Antibody variants against Mu-like prophage protein gp16

A phenylalanine at the end of a helix, just before a short loop, is the most distinctive residue of this site on Mu-like prophage protein gp16 from Betaproteobacteria. The binder was an antibody Fv, and its variants were ranked against the best design so far, called the reference. All structures were modeled, so every effect on binding is a prediction and not a measurement.

Target: MKTTHRPALLAKVHIARKELALQDDAYRALLVQLTGKTSAKDLDEPALEKVLAHFTKCGWQPAKSTAKKHGQRPQTVKSRQAYIGKIEALLADAGRHWSYAQALASRMFGVEKLEWCDDDQVRSVMVALEIEARRHGRGR

Starting Fv: VH: QVQLVQSGAEVKKPGASVKVSCKAFGYTFTESYIHWVRQAPGQGLEWVGWILPLIDLTRYAQKFQGRVTMTRDTSISTAYMELSRLRSDDTAVYYCARPGYNTSGALASWGQGTMVTVSS VL: DIQMTQSPSSVSASVGDRVTIACQASQYIYNRLNWYQQRPGKAPQLLIYAASTLYSGVPSRFSGSGSGTDFTLTINSLQPEDFATYYCQQSLSAPYTFGGGTKLEIK

Backbone model:
Amino acid sequence: MKTTHRPALLAKVHIARKELALQDDAYRALLVQLTGKTSAKDLDEPALEKVLAHFTKCGWQPAKSTAKKHGQRPQTVKSRQAYIGKIEALLADAGRHWSYAQALASRMFGVEKLEWCDDDQVRSVMVALEIEARRHGRGR
Amino acid sequence: QVQLVQSGAEVKKPGASVKVSCKAFGYTFTESYIHWVRQAPGQGLEWVGWILPLIDLTRYAQKFQGRVTMTRDTSISTAYMELSRLRSDDTAVYYCARPGYNTSGALASWGQGTMVTVSS
Amino acid sequence: DIQMTQSPSSVSASVGDRVTIACQASQYIYNRLNWYQQRPGKAPQLLIYAASTLYSGVPSRFSGSGSGTDFTLTINSLQPEDFATYYCQQSLSAPYTFGGGTKLEIK
């Protein structure tokens, strides 16, 4: 099977950015982190594929469903809604799907779904994402 | 591939303190809870608490609150449990353990245990 | 705190027998119930999590059932290596308490 030609890869990067709702500064920081370039137009095919692979890990699916952009928000008890709201914002800023936060819970305390977590566990996920955000904002 | 390796056996007198270590291999130490569980000779398992090494966050069973301190050193991927004001009924094997991936919080990896003997 | 009551405290059985072990929680714990096997002088090993899911590498002769407050571990066709002590544990909320254990002995 043949890989996609460069103009098609570039178009997919633009579509994925739009569908993931990445703001310009977050998008350019992401490109620099992944490729060392600030603009997608300066990327060769391997670099564009690397960016698209990252977006796919974040839950982007080409041409299939925009309703799946970030995944379903977990249903949780009312007392945890503030932590869930902060997790949602951190995921959106990083261009990540809810499955990333669920994977953190699985690694951290072995719990498959955020709605199964107790208050300490939900807070722990939020803190892990905050620490990650600071690290990426300071010196990628 | 996950491995938890604990410090050696200790003999202590009543009133002393003990600090048991648990060195982690094969995963990102800072991102996973480390649980501590003890077992007195001929007795069952008793949960002591957990630590999240990323931010030194802890939760202890109420029975141990005020006598147990869980810490870590992230530079050497090592968790510690210190138990103070030891009594003879603190004589037990102390285990560290971590949850498995997607195991509903079940403890999939265990250290080999550290025997702590408290005797006059 | 959620108390976990295990019964019986010990059982004698022969190779090839079927054994059941009961575990009861003092509160509703959904399926947040795990089973461990501990051989003499060894650390516990995870057998079953989420009440009925076999952990990787665990033989199919082990099975778990139940939800809510009443849970059962079943060992079909006992093998010599199955003579050990078995513990249930709830993992719904801290403190993550264990049952008192069931020692399975050769008859």
């Amino acid at each position: 099977m043949k890989t996609t030609h460069r103009p098609a890869l570039l178009a997919k990067v633009h579509i994925a950015r739009k569908e993931l709702a990445l703001q310009d500064d977050a998008y350019r920081a992401l490109l620099v982190q992944l490729t060392g370039k600030t603009s997608a137009k300066d990327l060769d095919e391997p670099a564009l594929e690397k960016v698209l692979a990252h977006f796919t890990k974040c839950g982007w699916q080409p041409a299939k469903s925009t309703a799946k952009k970030h995944g379903q928000r977990p249903q949780t008890v009312k007392s945890r809604q503030a932590y869930i709201g902060k997790i949602e914002a951190l995921l959106a800023d990083a261009g990540r799907h809810w499955s990333y936060a669920q994977a953190l819970a699985s690694r951290m305390f072995g719990v498959e779904k955020l709605e199964w977590c107790d208050d300490d566990q939900v807070r722990s996920v939020m803190v892990a994402l905050e620490i990650e955000a600071r690290r990426h904002g300071r010196g990628r | 591939q996950v491995q938890l390796v604990q410090s050696g056996a200790e003999v202590k007198k009543p009133g002393a303190s003990v600090k048991v270590s648990c060195k982690a291999f094969g995963y990102t130490f800072t991102e996973s809870y480390i649980h501590w569980v003890r077992q007195a000779p001929g007795q069952g398992l008793e949960w002591v608490g957990w630590i999240l090494p990323l931010i030194d966050l802890t939760r202890y069973a109420q029975k141990f609150q005020g006598r147990v301190t869980m810490t870590r050193d992230t530079s050497i991927s090592t968790a510690y449990m210190e138990l103070s004001r030891l009594r003879s009924d603190d004589t037990a094997v102390y285990y560290c353990a971590r949850p498995g991936y997607n195991t509903s919080g079940a403890l999939a990896s265990w250290g080999q245990g550290t025997m702590v003997t408290v005797s006059s | 705190d959620i108390q976990m009551t295990q019964s019986p405290s010990s059982v004698s059985a022969s190779v090839g027998d079927r054994v059941t072990i009961a575990c009861q929680a003092s509160q509703y714990i959904y399926n947040r119930l795990n089973w461990y096997q501990q051989r003499p002088g060894k650390a516990p090993q995870l057998l079953i999590y989420a009440a009925s899911t076999l952990y990787s590498g665990v033989p199919s002769r082990f099975s778990g059932s139940g939800s809510g407050t009443d849970f059962t571990l079943t060992i079909n066709s006992l093998q010599p290596e199955d003579f050990a002590t078995y513990y249930c544990q709830q993992s719904l909320s801290a403190p993550y308490t264990f049952g008192g254990g069931t020692k399975l002995e050769i008859k």

H: and L: mark the binder's heavy and light chains, and target residues carry no prefix. Numbering is sequential along each chain and follows no antibody scheme.

Step 1. Histidine in place of H:Gly100 and leucine in place of H:Asn102 altered CDR-H3. The starting Fv had no reliable pose from which to read contacts. Following these mutations, the complex was predicted to be less stable. The variant could not be placed reliably either, leaving the loss unexplained, and the start remained the reference.

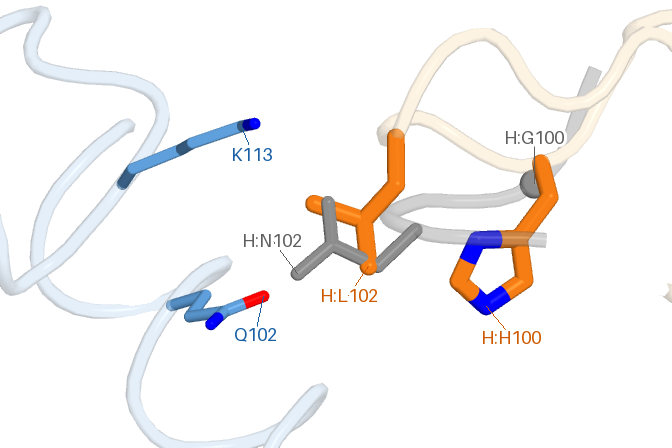
Histidine at H:100 and leucine at H:102 are overlaid on the old residues, with target Gln102 and Lys113 (old side chains gray, new orange, target blue). The close-ups each come from a single predicted structure, whose polar contacts are dashed; some don't hold up in repeat predictions, and the text doesn't count them.

Step 2. Alanine in place of H:Tyr33, in CDR-H1, came with glutamine in place of H:Asn102; neither old residue had assignable contacts. For this pair, predicted binding improved greatly, and the variant became the reference. H:Ala33 lay against Phe109 and formed a backbone hydrogen bond with Met108, while H:Gln102 hydrogen-bonded to Ser106 and touched Glu112. The small alanine may have let the backbones approach, although this step did not separate the mutations.

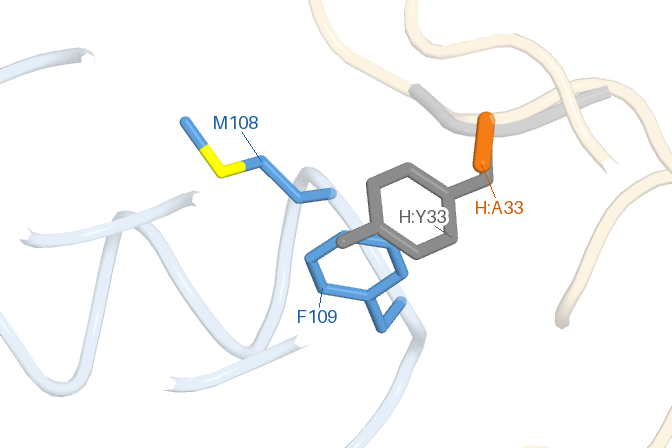
Alanine is overlaid on H:Tyr33, with target Met108 and Phe109.

Step 3. Tryptophan in place of H:Ser32 changed a CDR-H1 residue that hydrogen-bonded to the Arg107 backbone. Predicted affinity for this variant went down sharply, and the reference stood. No dependable pose remained, perhaps because the rigid indole could not fit so near the helix.

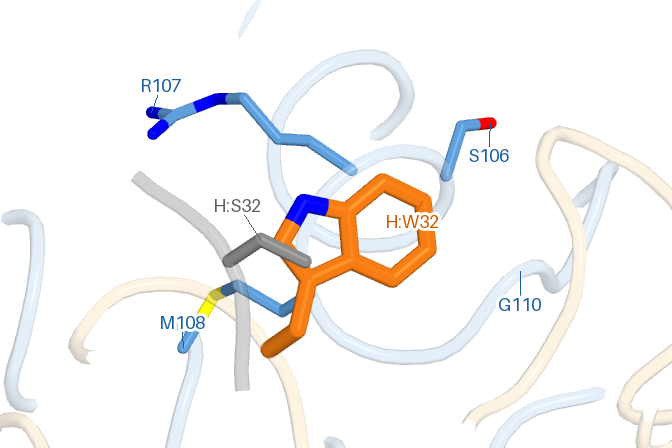
Tryptophan in place of H:Ser32 is shown with target Ser106, Arg107 and Met108.

Step 4. This step put tyrosine in place of H:Glu31, lysine in place of H:Ala33 and arginine in place of L:Leu92. The glutamate had touched Arg107, the alanine Phe109, and both had bonded to the Met108 backbone; the CDR-L3 leucine only grazed Asp118. Following these mutations, the modeled complex was far less stable, and none was kept. The pose became uncertain. Lysine crowding Phe109 is one possible cause.

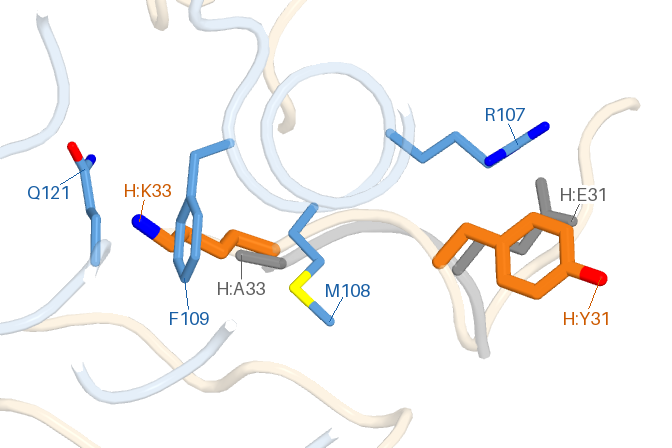
Tyrosine at H:31 and lysine at H:33 are laid onto the reference pose, with target Arg107, Met108 and Phe109.

Step 5. The mutations were asparagine in place of H:Arg59, tryptophan in place of H:Ser104 and glutamate in place of L:Leu92. The CDR-H2 arginine had formed a salt bridge with Asp120, the serine had hydrogen-bonded to Gly110 and Glu112, and the leucine had brushed Asp118. With this combination, predicted binding suffered badly, and the reference held. No trustworthy pose emerged. Bulk against the target loop, or negative charge near Asp118, could have been responsible.

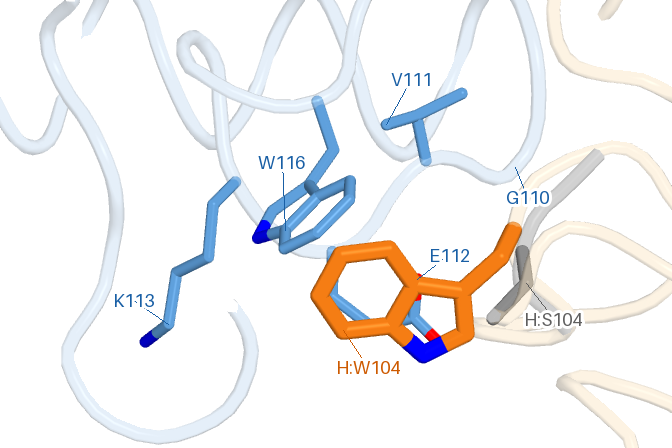
Tryptophan in place of H:Ser104 is laid onto the reference pose, with target Gly110, Glu112 and Trp116.

Step 6. Tyrosine in place of H:Arg59, the partner of Asp120, accompanied glycine in place of H:Thr103, whose backbone bonded to that of Gly110. Predicted affinity went down steeply, and both were dropped. The variant had no settled placement. Glycine may have loosened CDR-H3, or the aromatic ring may have fitted poorly beside Asp120.

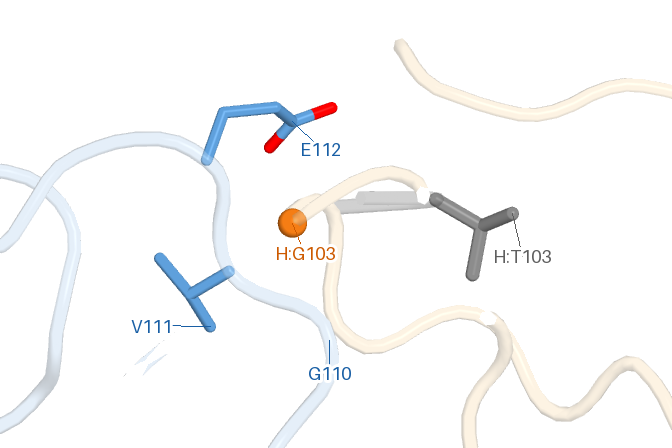
Glycine in place of H:Thr103 is laid onto the reference pose, with target Gly110, Val111 and Glu112.

Step 7. This variant carried arginine in place of H:Ala33, leucine in place of H:Trp50 and tryptophan in place of H:Tyr101. The alanine had contacted Met108 and Phe109, H:Trp50 Phe109 and Asp120, and the tyrosine Ser106. Following these mutations, the computed complex was much less stable, so the reference stayed. No pose could be trusted, but altering two neighbors of Phe109 plausibly spoiled the fit around its ring.

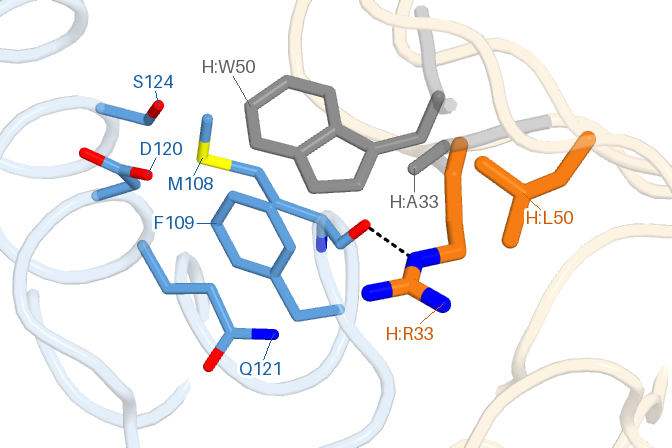
Arginine at H:33 and leucine at H:50 are shown with target Met108, Phe109 and Asp120.

Step 8. Serine went in place of both H:Gly105 and L:Ala94, whose backbones had hydrogen-bonded to Gly110 and Asp118, respectively. Here predicted binding was essentially unaffected, and the reference was retained. H:Ser105 kept the Gly110 bond and added one to the Phe109 backbone, whereas L:Ser94 merely skimmed Asp118 and Asp120. The gain and loss may have canceled.

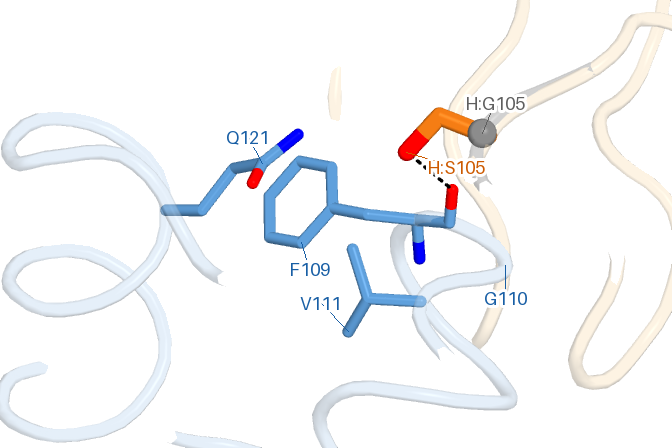
Serine is overlaid on H:Gly105, with target Phe109 and Gly110.

Step 9. Isoleucine in place of H:Arg59 and asparagine in place of H:Thr103 again changed partners of Asp120 and Gly110. Predicted affinity stayed about the same, and neither was carried forward. H:Ile59 still rested against Asp120, and H:Asn103 preserved the backbone bond. The salt bridge therefore seemed dispensable, and its loss alone was unlikely to explain steps 5 and 6.

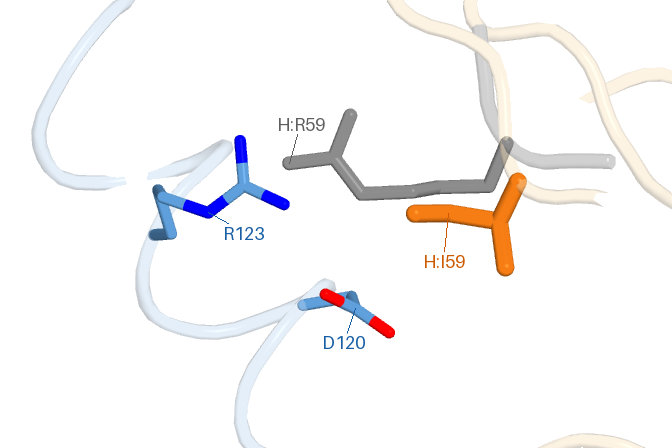
Isoleucine in place of H:Arg59 is shown with target Asp120 and Arg123.

Step 10. This step put methionine in place of H:Ser32, arginine in place of H:Leu57 and serine in place of L:Asn31. H:Ser32 had bonded to the Arg107 backbone, the CDR-H2 leucine had touched Ser124, and the CDR-L1 asparagine had no lasting contact. Following these mutations, the complex was predicted to be more stable, and it became the reference. In a shifted pose, H:Met32 lay along Arg107, Met108 and Phe109, and H:Leu52 reached Phe109. H:Arg57 formed a salt bridge with Asp120 and a hydrogen bond to Ser124, though it sat against the like-charged Arg123. L:Ser31 made no consistent contact. Flexible nonpolar packing and the new polar bonds may both have helped.

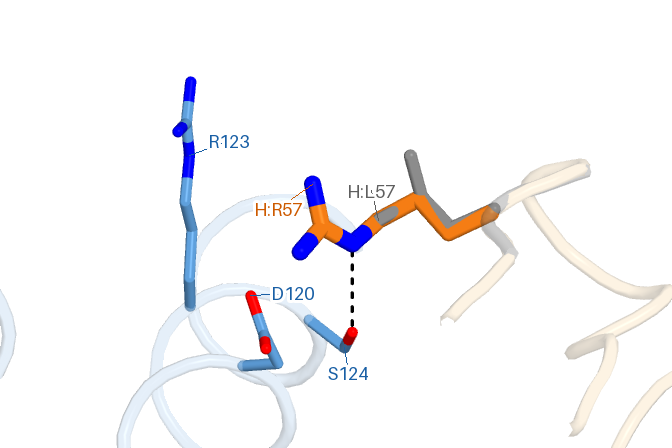
Arginine is overlaid on H:Leu57, with target Asp120, Arg123 and Ser124.

Step 11. Glutamine in place of H:Trp50 and tyrosine in place of H:Leu52 changed two CDR-H2 contacts of Phe109; the leucine also touched Met108. For these mutations, predicted binding suffered greatly, and the reference stood. H:Gln50 lost touch with the target, while H:Tyr52 met Met108, Phe109 and Ser124. The pose moved, pairing H:Arg59 with Asp118 but costing the packing of H:Ala33 against Phe109 and H:Arg57 against Ser124, along with the L:Ala94 bond. The nonpolar enclosure of Phe109 had probably opened.

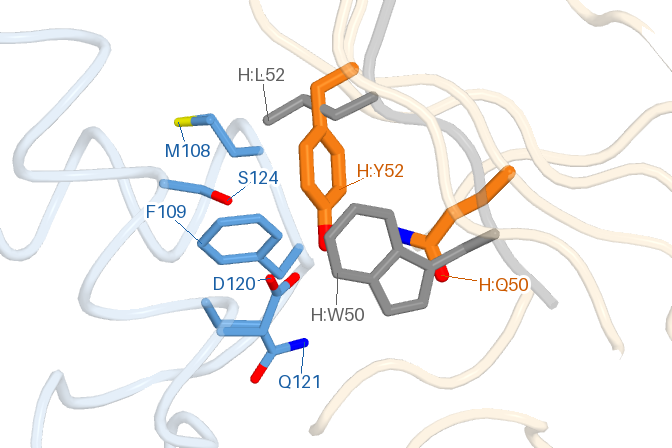
Glutamine at H:50 and tyrosine at H:52 are shown with target Met108, Phe109 and Ser124.

Step 12. The mutations were tryptophan in place of H:Met32, leucine in place of H:Tyr101 and serine in place of framework residue L:Tyr49. These had touched Arg107 through Phe109, Ser106 and, faintly, Glu112, respectively. Predicted affinity went far down, and none was kept. H:Trp32 reached only Arg107, H:Leu101 still met Ser106, and L:Ser49 had no regular partner. The pose shifted, and H:Gln102 lost its packing against Ser106 and L:Ala94 its bond to Asp118. Together with step 3, this suggested that tryptophan fits poorly at H:32.

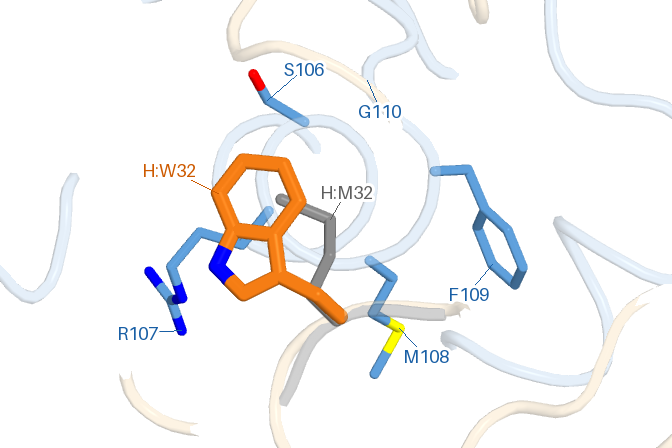
Tryptophan in place of H:Met32 is shown with target Arg107, Met108 and Phe109.

Step 13. Glutamine in place of H:Glu31 joined serine in place of H:Gly105; the old backbones had bonded to Met108 and Gly110, respectively. Following these mutations, the modeled complex was less stable, and the reference remained. H:Gln31 touched and hydrogen-bonded to Arg107, and H:Ser105 bonded as in step 8. Since that serine had been tolerated before, removing a negative charge near Arg107 seemed the likelier cause.

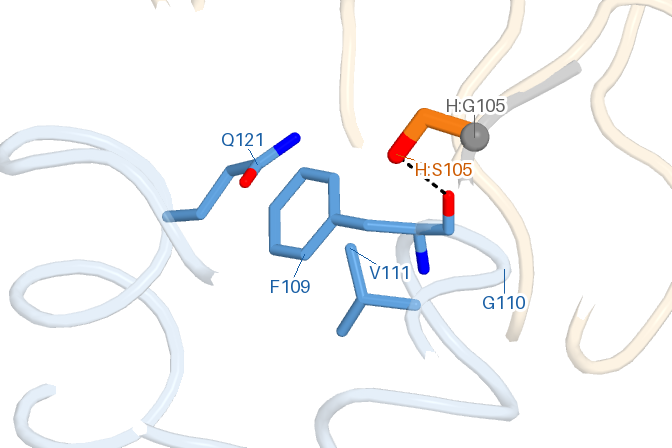
Serine in place of H:Gly105 is shown with target Phe109, Gly110 and Gln121.

Step 14. Asparagine in place of H:Gln102 restored the starting residue at a position contacting Ser106 and Glu112. With this mutation, predicted binding was about unchanged, and glutamine stayed. The shorter amide kept the Ser106 hydrogen bond and the Glu112 contact, and its backbone bonded to Gly110. This pointed to H:Ala33 as the main source of the gain in step 2.

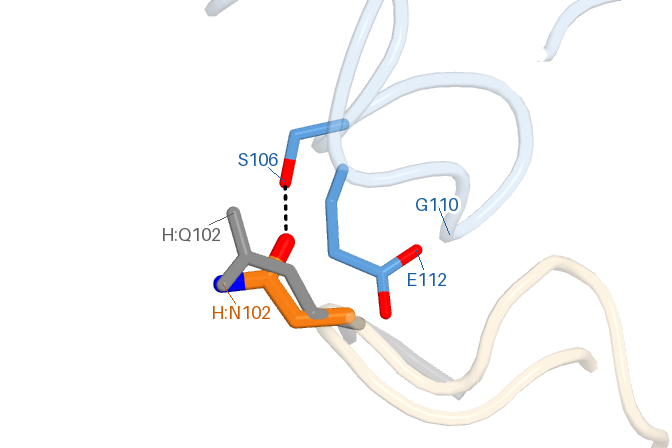
Asparagine is overlaid on H:Gln102, with target Ser106, Gly110 and Glu112.

Step 15. Lysine in place of H:Tyr27 changed a CDR-H1 residue with no persistent target contact. Predicted affinity for this variant went up, and it became the reference. The lysine found no partner either, but the pose shifted and H:Glu31 settled against Arg107. The effect was presumably indirect; contacts at H:27 did not explain it.

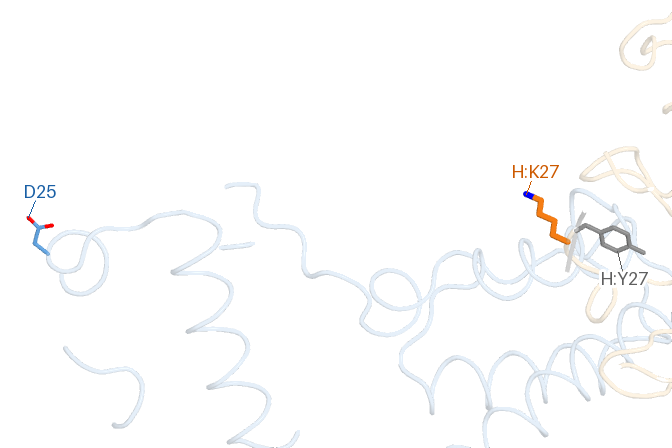
Lysine in place of H:Tyr27 is shown with target Asp25.

The step 15 variant was the best overall, carrying H:Lys27, H:Met32, H:Ala33, H:Arg57, H:Gln102 and L:Ser31. It ranked far above the start in predicted binding, although its interface was modeled with only moderate confidence.

Final Fv: VH: QVQLVQSGAEVKKPGASVKVSCKAFGKTFTEMAIHWVRQAPGQGLEWVGWILPLIDRTRYAQKFQGRVTMTRDTSISTAYMELSRLRSDDTAVYYCARPGYQTSGALASWGQGTMVTVSS VL: DIQMTQSPSSVSASVGDRVTIACQASQYIYSRLNWYQQRPGKAPQLLIYAASTLYSGVPSRFSGSGSGTDFTLTINSLQPEDFATYYCQQSLSAPYTFGGGTKLEIK

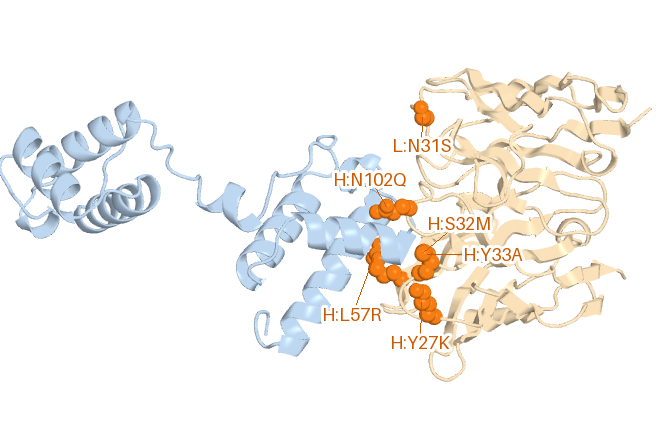
The final complex is shown with the target pale blue, the binder pale orange and side chains differing from the start as orange spheres.

The predictions favored a nonpolar enclosure for Met108 and Phe109: small alanine at H:33, flexible methionine at H:32, and H:Trp50, H:Leu52 and H:Pro99 around the phenyl ring. They also favored an acidic H:31, which ended in a salt bridge with Arg107, either amide at H:102 for Ser106, and backbone bonds from H:103 through H:105 to Gly110. Along the other helix, H:Ile55 supplied nonpolar contact with Val127, Ala128 and Ile131, H:Arg57 bonded to Ser124, and H:59 accepted arginine or isoleucine. The light chain added hydrogen bonds to Trp116, Asp118 and Gln121. The predictions argued most directly against tryptophan at H:32. On the evidence of combined mutations only, they also disfavored long basic residues at H:33, replacement of H:Trp50, glycine at H:103 and tryptophan at H:104.